Engineer: The target is an archaeal KTSC domain-containing protein, and the binder is a nanobody.

Target sequence: MAKVKMVSVESSNIEAVGYDEQKEELFIEFKNKGENTTYKYRGVPSKKYDSMVKADSVGRFFHKHIRGLYTFKKLRNE

Starting nanobody: EVQLVESGGGVVQPGGSLRLSCVASRILPRNSRIAWYRQTPGNQRDWLATIVGTVLMVYADSVKGRFTVSRDNAKNTVYLQMNSLRPEDTALYYCRDLGRGYWGQGTLVTVSS

Structure prediction before any mutation:
């Protein structure tokens, strides 16, 4: 499994984001009590990732523009 | 409360360069997102670039290749390097702390012969 670089972001619900431009895969690490959970979203264009990074709220952007619109897989923690 | 102050604006000829600075009144969190916008009279503020921490930069298509955003944590400052300036770059330039929603007061850039 190829790892992308995760970038910490200031958000109440999201710890970090990452993007694999080659595969068009978006990675979101969500904050949890205990262990954080990372999800991989498929088919996310790079422009969509850029929009999320510049949004007023990364968390609100996720809920409005990512959640429910792209297939995804929950990744296991190491 | 965080206060942002932009500086470095001025009058420059087409093809010239300017570097804008955005200084925060408090040390910004290392994962904070700071963005640059510009505004002409009667129009909405246009997004130009965002830097996340010191490592991730995204740019509007209109400025990609000409503008570079960077950050110096030691000086608590975010920069916008503007090269190959054009008359249409004339505007009031603002920085914004996206996490807290604060805007600076703006610095005026005029590109004219």
């Amino acid at each position: 499994m190829a790892k992308v670089k995760m970038v910490s972001v200031e958000s109440s619900n999201i710890e970090a984001v990452g993007y694999d431009e080659q595969k068009e895969e978006l990675f979101i690490e969500f904050k949890n009590k205990g262990e954080n959970t990372t999800y991989k979203y498929r088919g996310v264009p790079s422009k969509k990732y850029d929009s999320m990074v510049k949004a007023d709220s990364v968390g609100r952007f996720f809920h409005k523009h990512i959640r429910g619109l792209y297939t995804f897989k929950k990744l296991r923690n190491e | 409360e965080v206060q942002l102050v932009e500086s470095g604006g001025g009058v420059v000829q087409p093809g010239g360069s300017l570097r804008l600075s955005c200084v925060a009144s408090r040390i910004l969190p290392r994962n904070s997102r700071i963005a640059w916008y510009r505004q002409t009279p009667g129009n909405q503020r246009d997004w130009l670039a965002t830097i996340v921490g010191t490592v991730l930069m995204v740019y509007a298509d209109s400025v990609k290749g000409r503008f570079t955003v960077s950050r110096d944590n030691a000086k608590n400052t975010v920069y916008l390097q503007m090269n190959s300036l054009r008359p249409e770059d004339t505007a009031l330039y603002y920085c914004r702390d996206l996490g807290r929603g604060y805007w600076g007061q703006g610095t005026l850039v005029t590109v004219s012969s």

Where do they meet?

Analyst: At the target's loop around V7 to E10, and a partly helical stretch from Y49 to V58. The structures and binding effects, however plausible, are computed predictions, not measurements. Each step is compared with the baseline, the best design so far.

Engineer: Does N31D with L56Y favour binding or disfavour it?

Analyst: Disfavours it, by prediction, so the baseline stays. In CDR1, N31 hydrogen-bonds to target S8 and the V9 and E10 backbone, while CDR2's L56 rests on target V7 and V53. The variant cannot be placed reliably. Aspartate may repel E10, and tyrosine may be too bulky.

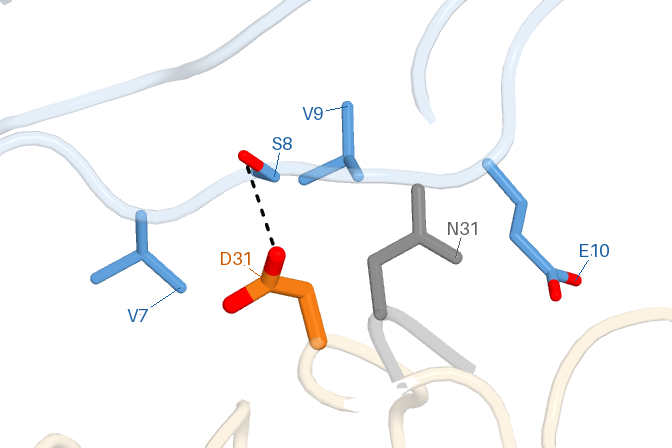
N31D, old side chain gray and new orange, with target V7 to E10 in blue. Here and below, any dashes link polar atoms that lie close in one sampled model; the text counts only contacts that most of the models share.

Engineer: Does R30H with V58I strengthen the binder's hold?

Analyst: Yes, predicted binding strengthens greatly, and both enter the baseline. Binder position 30 makes no lasting contact before or after. At CDR2 position 58, isoleucine meets target D50 and V53, as valine does. Its extra carbon may fill space better, but these unchanged contacts neither explain the gain nor assign the credit.

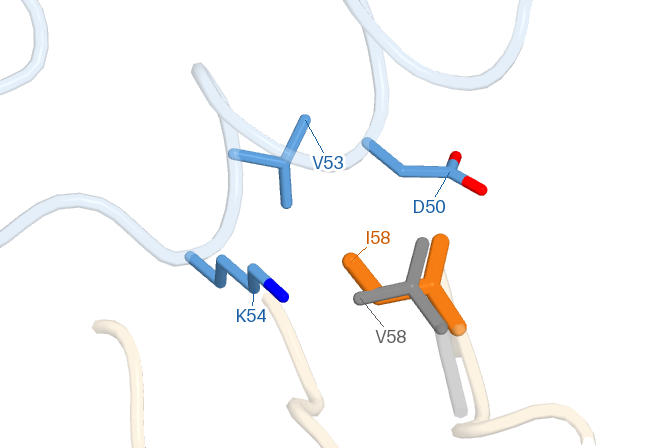
V58I beside target D50, V53 and K54.

Engineer: Suppose someone swaps in T50L and I58N. Is that an upgrade?

Analyst: No, a large predicted downgrade, and both are dropped. CDR2's T50 only grazes target V53 and K54. With no dependable pose, I can only infer that leucine crowds them or that polar asparagine loses I58's hydrophobic packing.

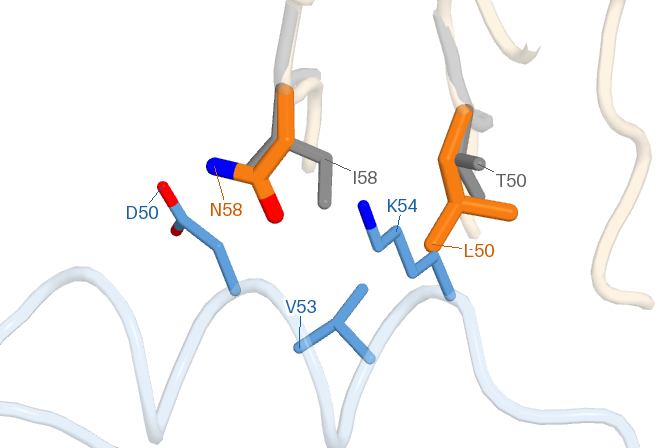
I58N and T50L overlaid on the baseline pose, near target D50, V53 and K54.

Engineer: What's your best estimate for S32G with I58K?

Analyst: It weakens binding sharply, by this estimate, so neither stays. CDR1's S32 brushes target E10, and the new contacts are uncertain. Glycine may slacken the loop, while lysine brings charge to where I58 covers hydrophobic target V53.

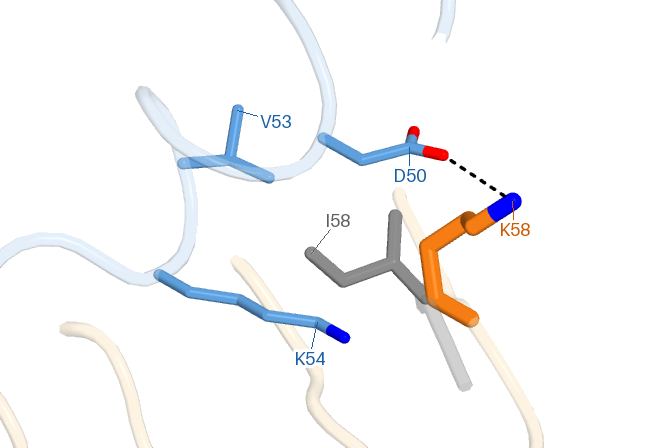
I58K with target D50, V53 and K54.

Engineer: How's binding affected by L56F with G99Y?

Analyst: Very negatively, in the prediction, and the baseline stands. CDR3's G99 lightly touches target D56, and binder L56 lies across target V7 and V53. No clear pose emerges, but either spot may lack room for a ring.

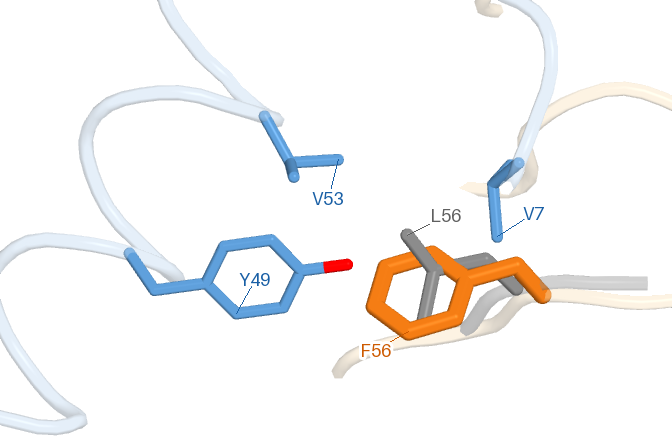
L56F near target V7, Y49 and V53.

Engineer: Would V52L with I58Y tighten or loosen the grip?

Analyst: Loosen it considerably, as modelled, so both are discarded. CDR2's V52 sits against target V7, and binder I58 against D50 and V53. Larger side chains might push the surfaces apart, though their placement is uncertain.

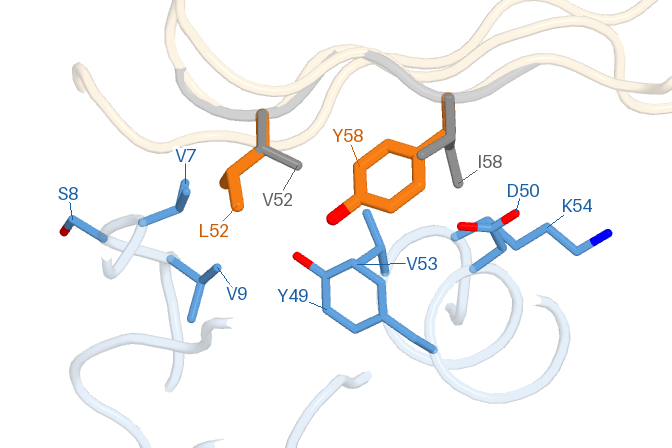
I58Y and V52L on the baseline pose, near target V7, V9, D50 and V53.

Engineer: Does N31L with R33M favour binding?

Analyst: It strongly disfavours predicted binding, and neither is kept. CDR1's R33 hydrogen-bonds to the backbone of target V53, A55 and D56, and leans on target V58. The variant has no reliable pose. Both substitutions remove side-chain hydrogen-bond donors, probably leaving polar target groups without partners.

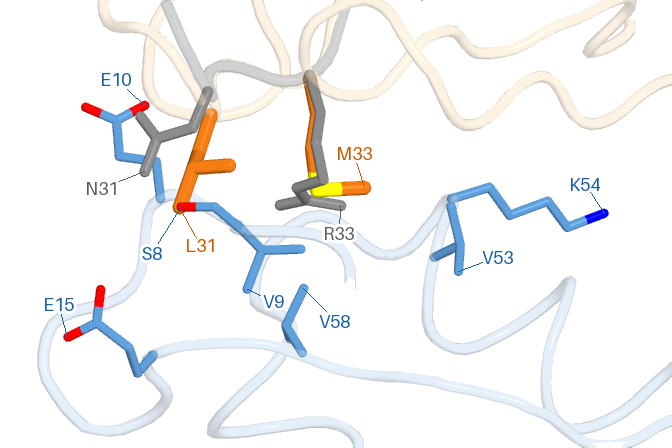
R33M and N31L on the baseline pose, with target S8, E10, V53 and V58.

Engineer: Does M57Q with L98G strengthen the hold?

Analyst: No, computed binding gets much weaker, so the baseline remains. CDR2's M57 has no persistent target contact, while CDR3's L98 rests against target K54. The new arrangement is unclear, but glycine removes that packing side chain and may make the loop floppier.

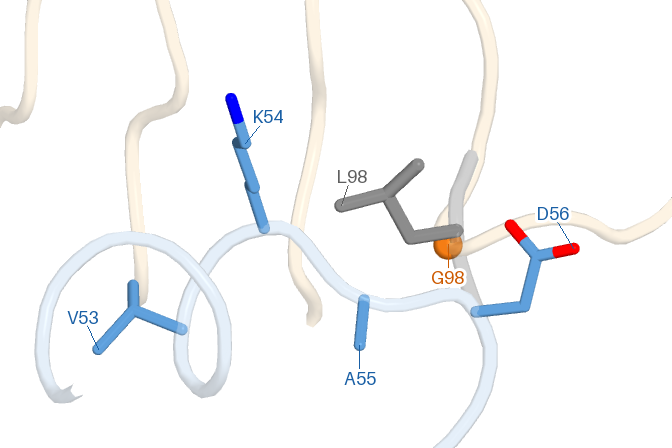
L98G on the baseline pose, facing target V53 to D56.

Engineer: Would swapping in P29V and L98F be an upgrade?

Analyst: No, a steep downgrade in the model, and both are left behind. CDR1's P29 lies against target E10. Losing proline could relax that loop, or phenylalanine could fit target K54 less well than leucine. There is no trustworthy pose to tell which.

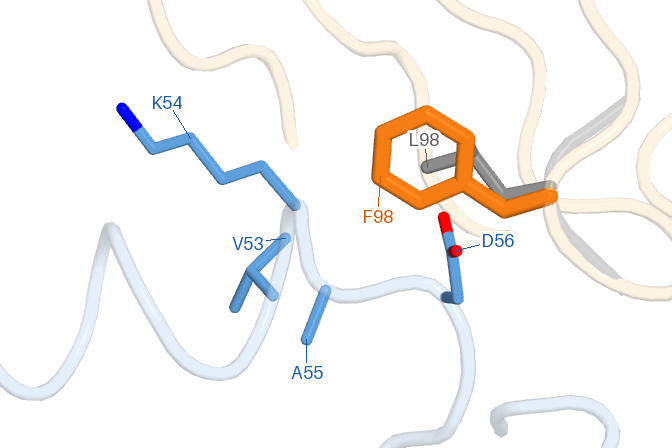
L98F on the baseline pose, beside target V53 to D56.

Engineer: Do you estimate that R33E with R96S strengthens, weakens or preserves binding?

Analyst: Weakens it greatly, by prediction, so neither carries forward. CDR3's R96 forms a salt bridge with target D56, which serine cannot make. Though the variant's pose is uncertain, glutamate would likely repel the backbone oxygens that binder R33 engages.

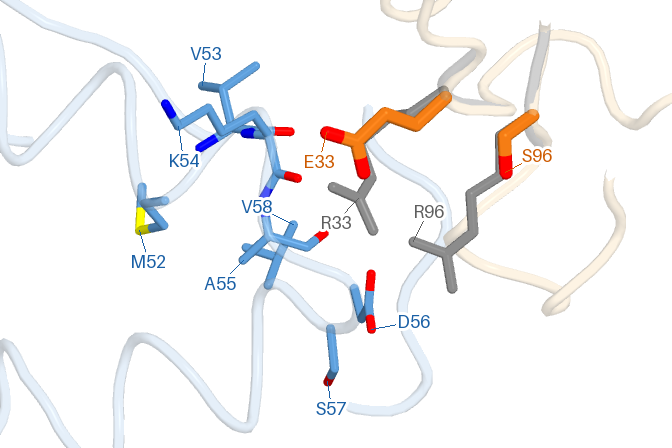
R33E and R96S on the baseline pose, with target V53, A55, D56 and V58.

Engineer: How's binding affected by I58K with L98K?

Analyst: Negatively, by a wide computed margin, and the baseline holds. Lysine replacing I58 could in principle pair with target D50, but no convincing pose supports that. Both substitutions put charge at packing positions, and the one replacing L98 may repel target K54.

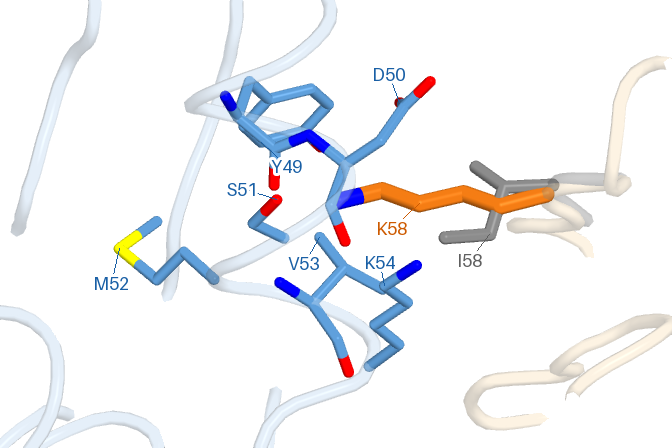
I58K on the baseline pose, along target Y49 to K54.

Engineer: Would S32D with I58E tighten or loosen the grip?

Analyst: Loosen it markedly, the prediction says, so both go. Binder S32 lies near target E10, and I58 against target D50. Each new acid could therefore face another acid, though the variant's contacts are unresolved.

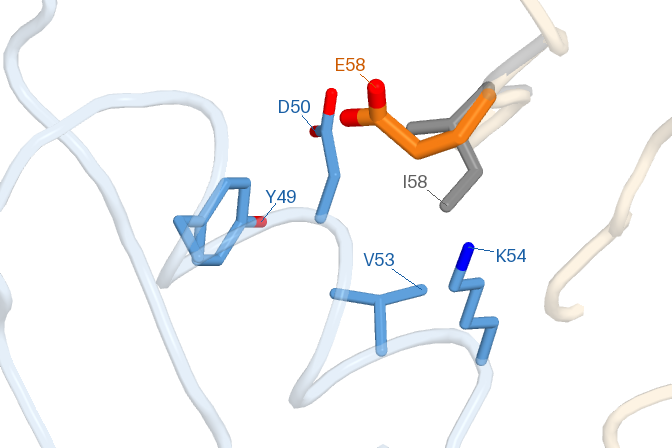
I58E on the baseline pose, near target D50, V53 and K54.

Engineer: Does V55A with L98M favour binding or disfavour it?

Analyst: Favours it, as predicted, and both join the baseline. In CDR2, alanine trades valine's packing on target V7 for a light touch on K5 and V7. In CDR3, methionine only skims target K54, A55 and D56, where leucine presses on K54. Meanwhile, binder V52 gains packing against target V9, and I58 against K54. Easing those contacts may let others settle closer, but neither substitution is tested alone.

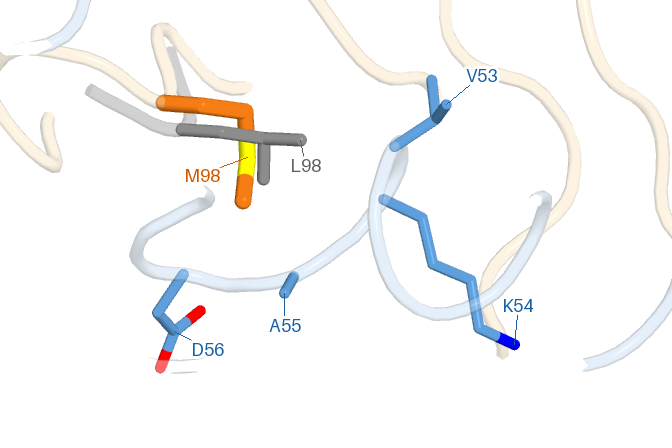
L98M beside target V53 to D56.

Engineer: Does P29H with I58Y strengthen the hold?

Analyst: No, expected binding gets far weaker, and neither is retained. Binder I58 now fits against target D50, V53 and K54, where tyrosine may be too large. Histidine may also disturb P29's contact with target E10, though no firm pose shows either effect.

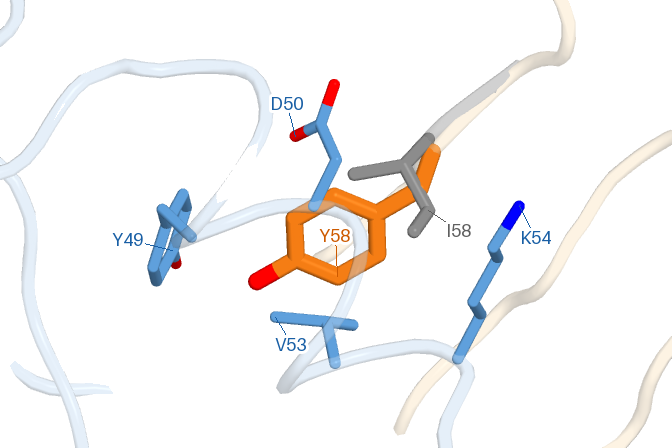
I58Y on the baseline pose, with target D50, V53 and K54.

Engineer: Suppose S32G and R33K go in. An upgrade?

Analyst: No, a predicted downgrade, so the baseline stays. Glycine brushes target E10 as serine does. Lysine keeps the backbone hydrogen bonds to target V53 and A55, but loses the one to D56 and the packing on target V58. Binder L56 gains contact with target Y49, yet N31 loses its backbone bond to E10, and V52 its packing on V7 and V9. Arginine's broad tip may anchor the loop better, or glycine may let it shift.

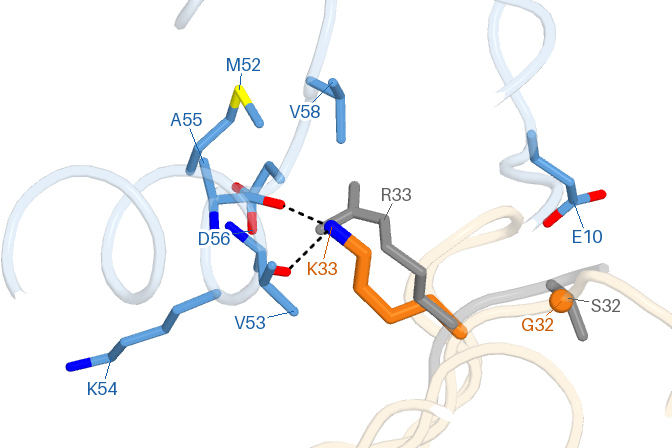
R33K and S32G with target E10, V53, A55, D56 and V58.

Engineer: Could you estimate the effect of M98Y with G99N?

Analyst: Much weaker binding, by this estimate, and both are dropped. Binder M98 skims target K54 to D56, and G99 now grazes E10. Their replacements cannot be positioned confidently. The loop may lack room for tyrosine or need glycine's flexibility.

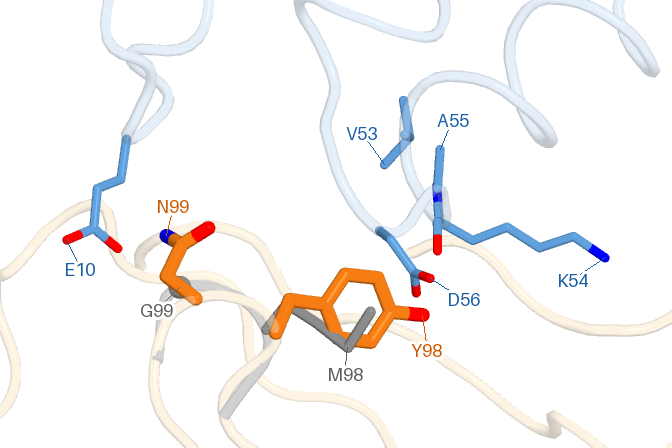
M98Y and G99N on the baseline pose, near target E10 and V53 to D56.

Engineer: How's binding affected by I58R with G99E?

Analyst: Very negatively, as computed, leaving the baseline unchanged. Arginine may spoil I58's compact fit against target V53 and repel K54, while glutamate may repel target E10. Without a settled pose, these remain inferences.

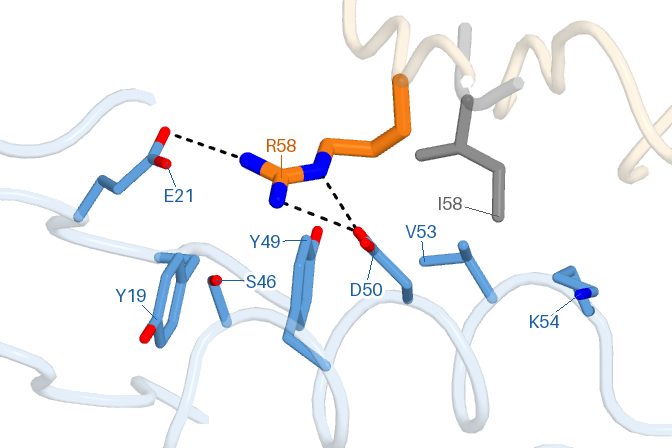
I58R near target Y49, D50, V53 and K54.

Engineer: Would N31Y with V52I tighten or loosen the grip?

Analyst: Loosen it substantially, in the model, so neither stays. Tyrosine probably cannot reproduce N31's close hydrogen bonding to the target loop, and isoleucine may overfill V52's place against target V7 and V9. Where they would sit is unclear.

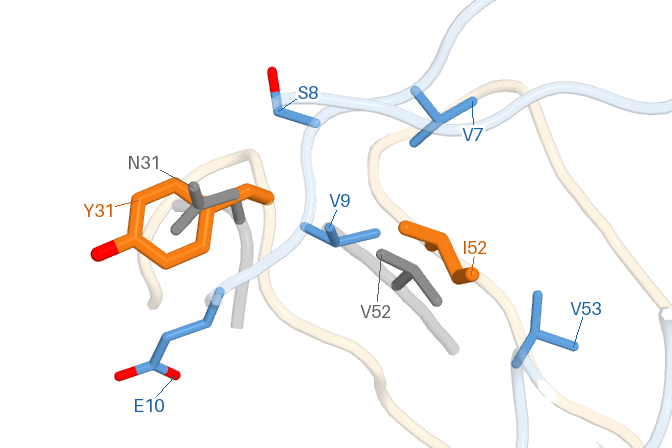
N31Y and V52I with target V7 to E10 and V53.

Engineer: Does R33E with V52L favour binding or disfavour it?

Analyst: Disfavours it heavily, by prediction, and both are discarded. No reliable pose emerges, but glutamate cannot donate R33's hydrogen bonds to the target backbone, and leucine may crowd target V7 and V9.

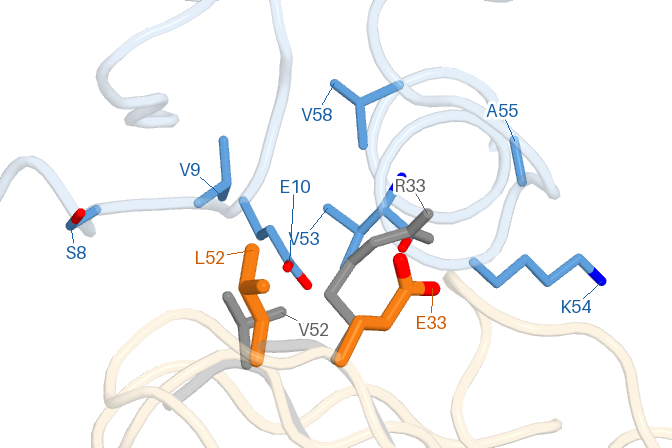
R33E and V52L on the baseline pose, near target V9, V53, A55 and V58.

Engineer: Which design comes out best overall?

Analyst: The one carrying R30H, V55A, V58I and L98M. Its predicted binding is far better than the starting design's, with moderate confidence in the interface.

Final sequence: EVQLVESGGGVVQPGGSLRLSCVASRILPHNSRIAWYRQTPGNQRDWLATIVGTALMIYADSVKGRFTVSRDNAKNTVYLQMNSLRPEDTALYYCRDMGRGYWGQGTLVTVSS

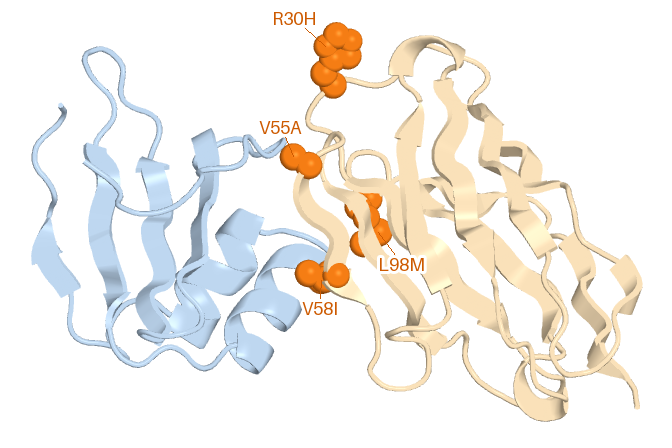
The final complex, target pale blue and binder pale orange, with side chains that differ from the start as orange spheres.

Engineer: So what does this target want from a binder?

Analyst: The predictions favour hydrogen bonding from CDR1, with asparagine at 31 for target S8 to E10 and arginine at 33 for the backbone of target V53, A55 and D56. In CDR2 they favour aliphatic side chains, V52, L56 and I58, covering target V7, V9 and V53. Framework W47 rests on target K54, while CDR3's R96 and R100 pair with target D56 and E10 respectively, though W47 and R100 are never varied. The best design also has proline at 29, histidine at 30, a small alanine at 55, flexible methionine at 98 and glycine at 99.

The predictions disfavour variants with charged or polar residues at binder position 58, aromatic rings at 56, 58 or 98, extra bulk at 52, or replacements for N31 and R33. Because every substitution comes paired with another, these preferences are inferred from patterns across the steps.